# Side-chain swaps in a nanobody against a molybdopterin synthase subunit

The target was the molybdopterin synthase sulfur carrier subunit from unclassified Candidatus Bathyarchaeota.

Target sequence: MSKIKIKLLGTLKWAAGKEQQEIEAPESINVGELLESLAVNSSRMKSILGKNIIANSRPNMIILINEVEIGLLEGLNTDLLDGDTLTLIPTAHGG

Starting nanobody, numbered sequentially rather than by an antibody scheme: QVQLVESGGGLVQPGGSLRLSCAASGFTISGARMNWYRQVPGQGLEWVTSIDPYGTTYYADSVKGRFTVSRDNPKSTVSLQMNSLKPEDTGVYYCMAFDDDDDIFQHWGQGTQVTVSS

Predicted starting complex, target first:
Amino acid sequence: MSKIKIKLLGTLKWAAGKEQQEIEAPESINVGELLESLAVNSSRMKSILGKNIIANSRPNMIILINEVEIGLLEGLNTDLLDGDTLTLIPTAHGG
Amino acid sequence: QVQLVESGGGLVQPGGSLRLSCAASGFTISGARMNWYRQVPGQGLEWVTSIDPYGTTYYADSVKGRFTVSRDNPKSTVSLQMNSLKPEDTGVYYCMAFDDDDDIFQHWGQGTQVTVSS
């Protein structure tokens, strides 16, 4: 199991009522898998994340691992390791 | 403390069946969306099935018609009946609980190994 800290900023922070939370997840879980689990299980997260993350199309947020944007890594296929911090920053849009 | 413990994994021949169980403690599953995921060695984590608090079930296309998820809220358990198993069903199966009242609150079990091989 890996301990992963999830930080929600912007409108995600306001709507969730929390700035961050730590979860324990299976080892070798990647960014795309974690986001899909949130979108599948939360209607609010699904609305914010949109089907674009699941369909690997136009994402409407900035995604950081340990303050490094995933575009500089392996994108949604980037593995989340024990002690990693995943930060989600939604871009401004109407829905 | 919240804990999920999966059981019922094992070695089975192609075409066989297994029944997995997920026992929850430290919280009440009645309000939670319960999920099964699997991780194939050398591949990623794949969503398998979900069951919401109202008993509505959802299945990945790869398991539809072969797997059945159910929940027993009084016993705090979720079960996954797996029939007509194929070698591609081999993997570590994880139970995951998601509480609708917390958008990022999720708990994962430790996993149970399912191996489908002759």

Every structure and effect described here came from computational prediction, and none was measured in a laboratory.

1. N35D, in the binder's CDR1, was predicted to impair binding relative to the starting design, which remained the baseline. N35 had donated or accepted a hydrogen bond with target N41, whereas the candidate could not be placed reliably. Aspartate is similar in size, so its charge or its lack of a hydrogen-bond donor may have been responsible.

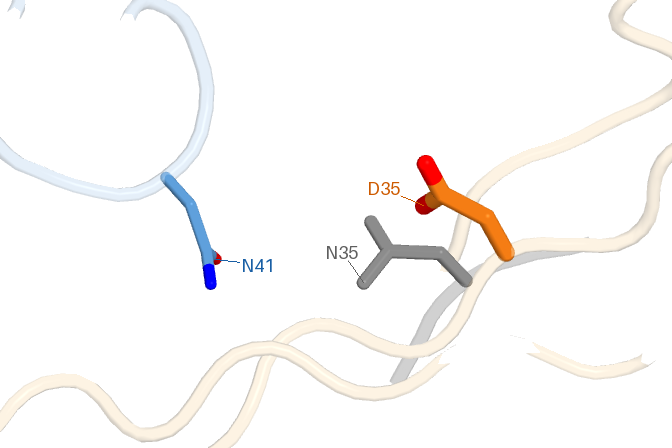
N35D beside target N41, with the old side chain gray, the new one orange and the target blue. Each close-up shows one of several predicted models, with close polar atoms joined by dashes; the text follows the consensus of the predictions, so the two can differ.

2. N35D combined with I104V in CDR3 was predicted to weaken binding. Binder I104 had rested against target L8, Q21 and L38, and valine offers one carbon less to that largely nonpolar patch. No dependable complex emerged, and because N35D was unfavorable alone, the valine's effect remained unclear.

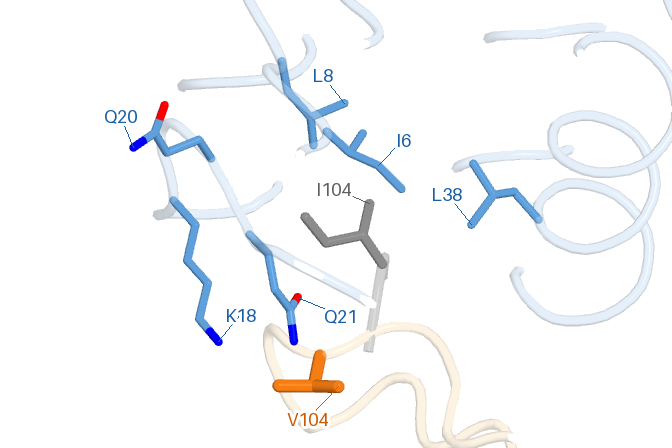
I104V laid onto the baseline pose, near target L8, Q21 and L38.

3. The candidate carrying F105A and Q106R in CDR3 was predicted to bind more weakly. It removed a ring that had lain against target Q21 and introduced a positive charge at the position facing target L38. Either could have been costly, but the new binding geometry was uncertain.

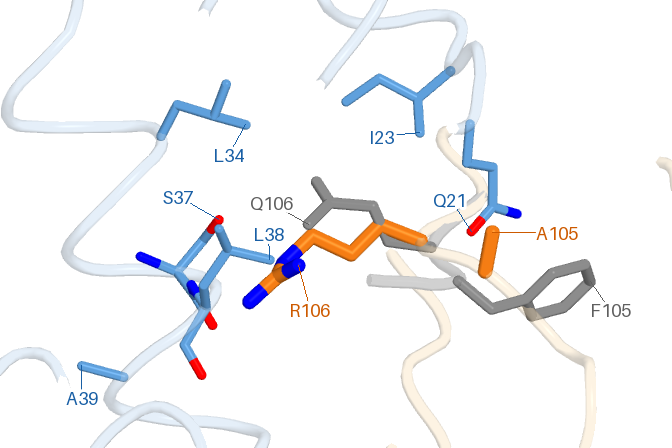
F105A and Q106R laid onto the baseline pose, near target Q21, I23 and L38.

4. I104K and F105Y together were predicted to impair binding, and no trustworthy arrangement was found. Lysine plausibly suited the nonpolar target L8 and L38 less well than isoleucine had, although the hydroxyl added at the position facing target Q21 was not tested separately.

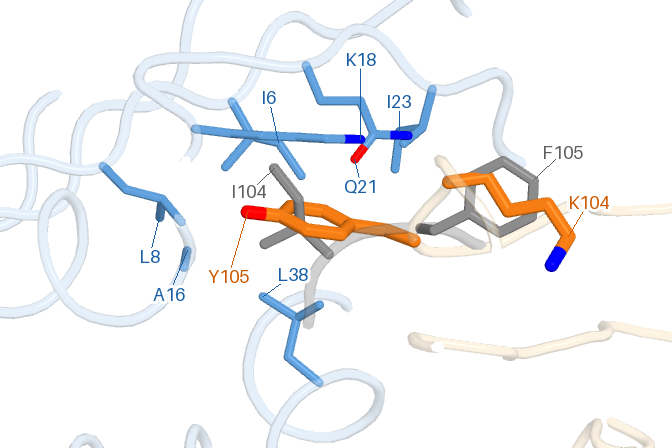
I104K and F105Y laid onto the baseline pose, near target L8, Q21 and L38.

5. With D103E and Q106L in CDR3, the nanobody was predicted to bind much more tightly and became the baseline. Binder D103 had engaged target S42 and R44; the longer E103 formed a salt bridge with target K18, which binder D102 gave up. Binder L106 kept the contact with target L38 and added I23, both natural partners for leucine. Framework Y37 and W108 gained contact with target S37, and framework W47 with target V40, while binder I104 left target L38 and binder F105 left target Q21. Neither swap could be credited alone for this rearrangement.

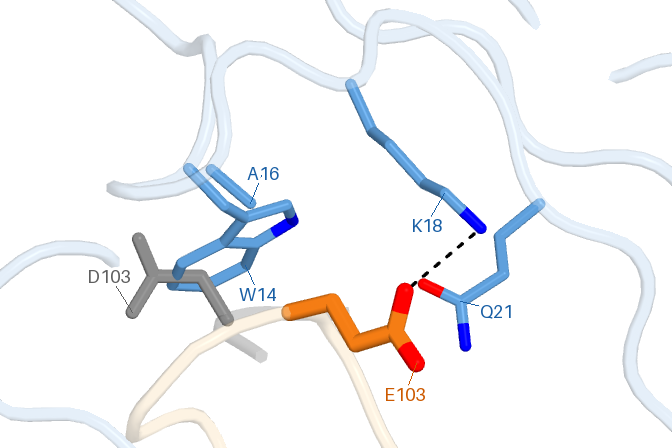
D103E near target W14, A16 and K18, with the old binder laid onto the new pose.

6. F98K, in CDR3, was predicted to impair binding. The phenylalanine had covered target N41 and S42, whereas lysine lay against target L38 and V40 in a shifted complex. Binder M96, D100 and L106 gained contacts, but binder N35 lost its hydrogen bond, and framework Y37 and W47 left target S37 and V40. The ring probably helped set the binder's orientation.

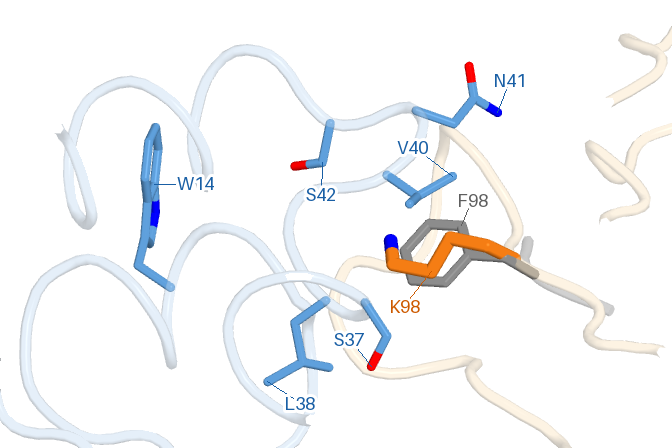
F98K among target L38, V40, N41 and S42.

7. Pairing R33L in CDR1 with E103Y in CDR3 gave a candidate predicted to bind far more weakly. The swaps removed the groups that had made a hydrogen bond to target N41 and a salt bridge to target K18. Both losses may have mattered, but the complex was too uncertain to interpret.

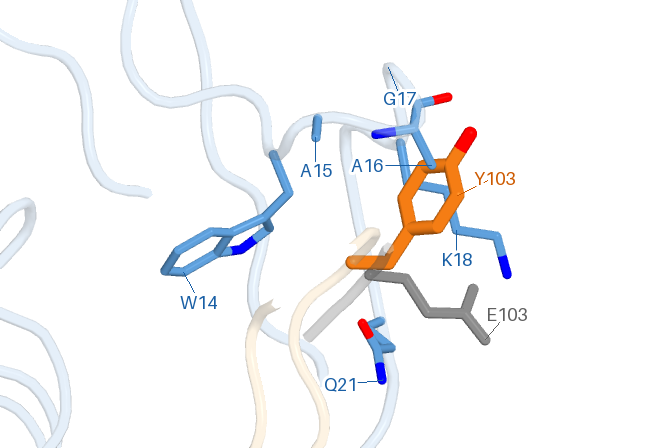
E103Y laid onto the baseline pose, near target W14, A16 and K18.

8. N35Q with I104F was predicted to weaken binding. Binder Q35 retained the hydrogen bond to target N41, and binder F104 added target L38 to the L8 and W14 contacts of the baseline isoleucine. Binder R33 gained a bond to the target N41 backbone, while framework W108 lost target S37. These mostly preserved contacts did not explain the decline.

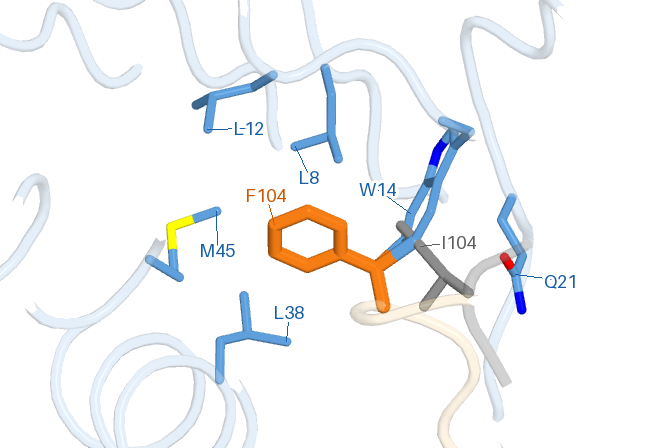
I104F among target L8, W14, L38 and M45.

9. The CDR1 swaps A32V and R33Y were predicted to improve binding, and both entered the baseline. Binder position 32 had no consistent target contact before or after. Y33 lay against target N41 without the arginine's hydrogen bond, but S50 in CDR2 now bonded to N41, and binder D100 formed a salt bridge with target R44. The flat ring may have suited the N41 amide, though a contribution from V32 could not be excluded.

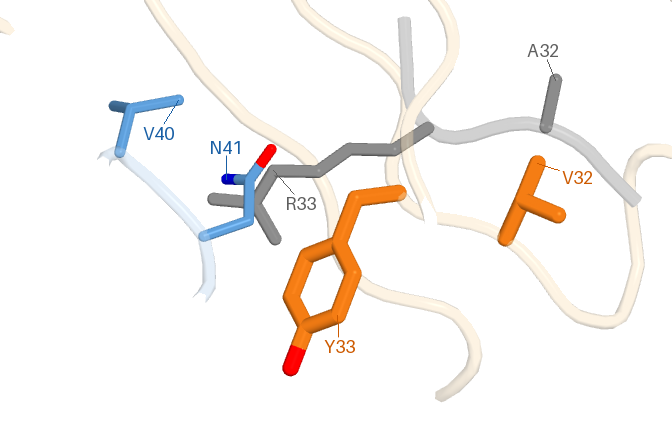
A32V and R33Y with target V40 and N41.

10. Y33T, in CDR1, was predicted to impair binding severely, and the binder's placement became uncertain. The short, branched threonine probably could not cover target N41 as the tyrosine ring had.

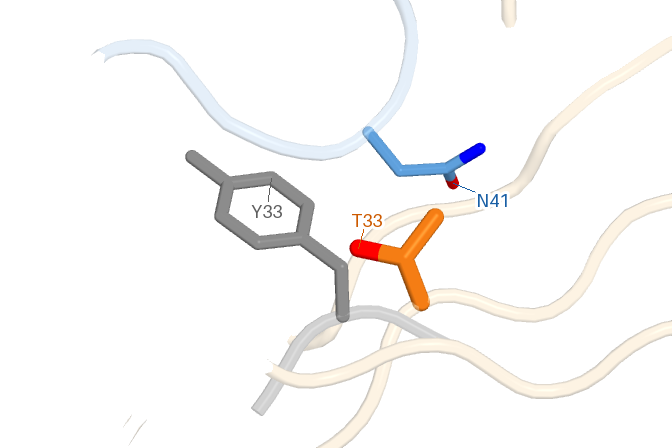
Y33T beside target N41.

11. The F105W candidate was predicted to bind more weakly. In the baseline this CDR3 position had no lasting contact with the target, and the larger tryptophan only grazed target Q21. The extra bulk added little interface, but the contacts did not show why it was harmful.

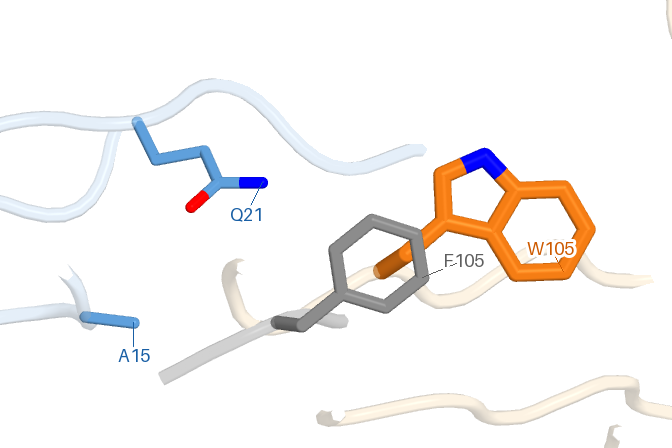
F105W near target A15 and Q21.

12. Y33I was predicted to weaken binding greatly. Isoleucine still met target N41, yet binder S50 lost its hydrogen bond to that residue and framework W108 parted from target S37. A nonpolar contact at binder position 33 was apparently insufficient to preserve the surrounding interface.

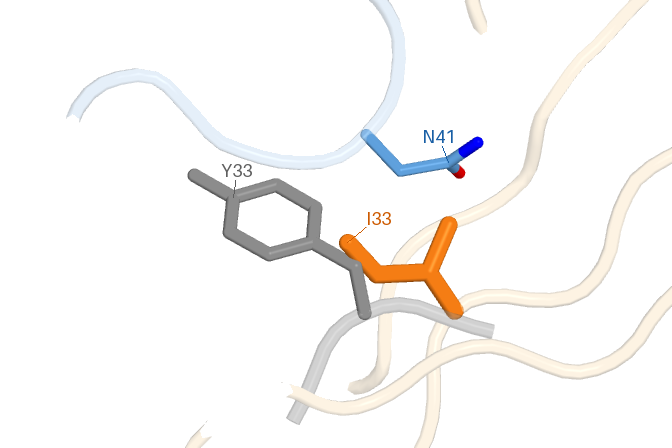
Y33I beside target N41.

13. With Y33G and E103L, the nanobody was predicted to bind far more weakly and had no well-defined position. Glycine removed the side chain covering target N41. In the current baseline, binder E103 lay against target W14 and A15 and hydrogen-bonded to the backbone of target A16 and G17, which a leucine side chain cannot do. The two effects could not be separated.

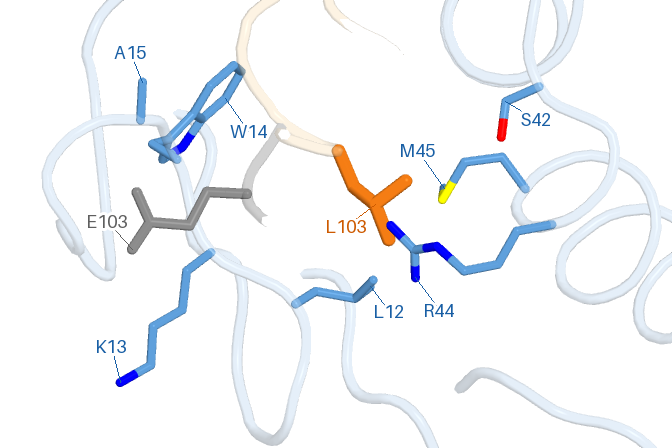
E103L laid onto the baseline pose, near target K13, W14 and A15.

14. Y33L was predicted to impair binding strongly. Leucine reached target V40 as well as N41, but binder N35 lost its hydrogen bond to N41 and binder F98 no longer rested against it. As with isoleucine, an aliphatic replacement seemed to disturb the group of side chains around this target asparagine.

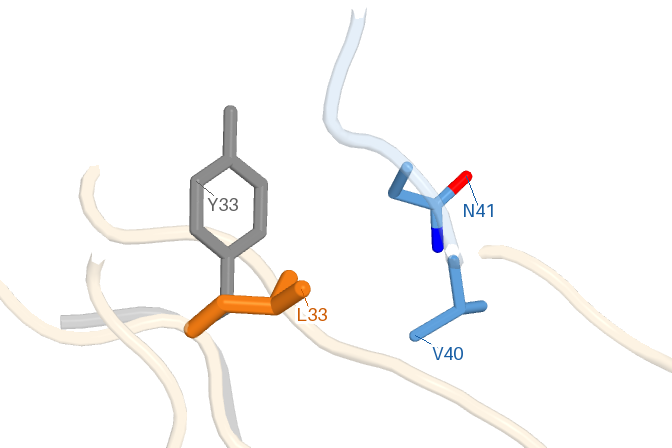
Y33L beside target V40 and N41.

15. The combination of Y33Q and E103L was predicted to bind much more weakly and gave no reliable geometry. Glutamine could in principle hydrogen-bond to target N41, but it lacks the ring's broad face. Its effect was confounded with losing the glutamate beside the target's W14 to G17 loop.

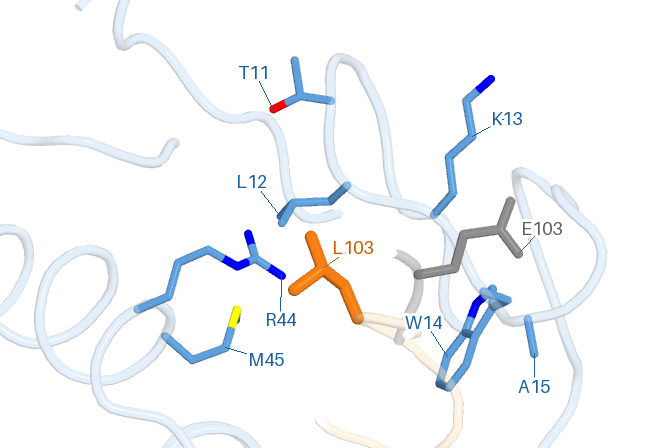
E103L laid onto the baseline pose, with target W14, A15 and R44.

16. Y33N with F105M was predicted to impair binding. Binder N33 made only marginal contact with target N41, as did binder M105 with target Q21. The bond from binder S50 to N41 disappeared, along with the contact of framework L45 with target P26. Reduced coverage of N41 was a plausible cause, though the contacts did not explain why the decline was smaller than with other Y33 replacements.

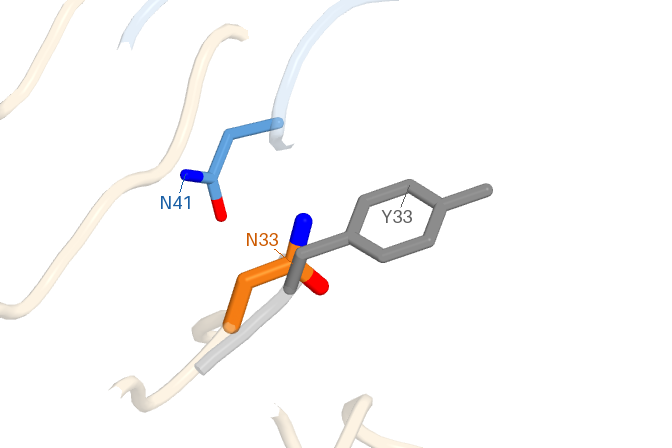
Y33N beside target N41.

17. D102G, in CDR3, was predicted to improve binding and joined the baseline. The aspartate had held no steady target contact in the preceding baseline. Glycine just brushed target K13 and R44, while binder L106 gained contact with target S37. With so little direct contact, the benefit may have come from glycine's backbone freedom letting the loop settle.

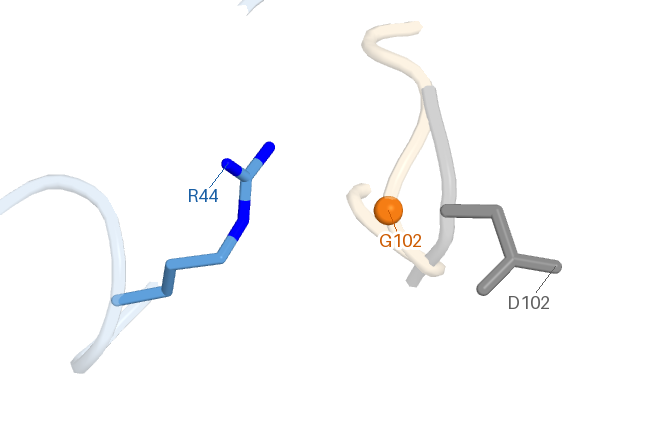
D102G near target R44.

18. M96L, at the base of CDR3, was predicted to weaken binding sharply. Methionine had lain against target S37, and the leucine candidate could not be positioned with confidence. A branched side chain may have fitted poorly where the slender, flexible methionine had sat.

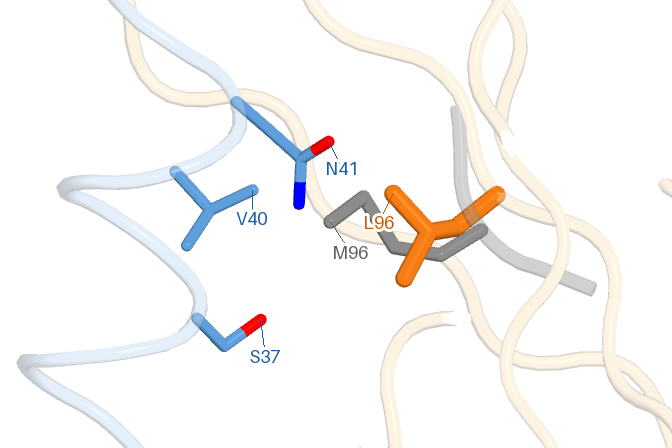
M96L near target S37, V40 and N41.

Candidate 17 was the best design overall. It carried A32V, R33Y, D102G, D103E and Q106L, and was predicted to bind far more tightly than the starting nanobody, through a confidently modelled interface.

Final sequence: QVQLVESGGGLVQPGGSLRLSCAASGFTISGVYMNWYRQVPGQGLEWVTSIDPYGTTYYADSVKGRFTVSRDNPKSTVSLQMNSLKPEDTGVYYCMAFDDDGEIFLHWGQGTQVTVSS

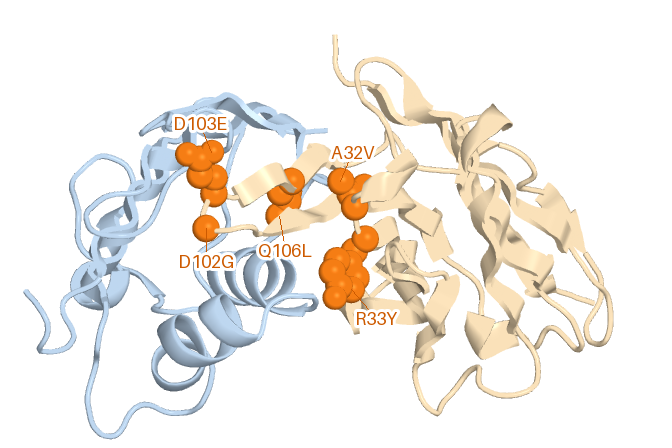
The whole final complex, with the target pale blue, the binder pale orange and side chains that differ from the start as orange spheres.

The predictions favored a binder that surrounded target N41 with aromatic rings at Y33 and F98 and neutral hydrogen-bonding groups at N35 and S50. In CDR3, the preferred design had nonpolar I104 against target W14 and M45, L106 against target S37 and L38, and unbranched M96 against S37. Its acidic residues had defined partners, with D100 engaging target S42 and R44 and E103 the backbone of target A16 and G17, while glycine was preferred to an unpartnered aspartate at 102. Framework Y37, Q39, L45, W47, Y94 and W108 extended the interface, chiefly over target E24 to V40, but were never varied.

The predictions argued against smaller or aliphatic residues in place of binder Y33, aspartate at 35, lysine at 98, leucine at 96 and tryptophan at 105. Positive charges at 104 or 106 and replacement of E103 by leucine or tyrosine were also disfavored, although that evidence came only from paired swaps.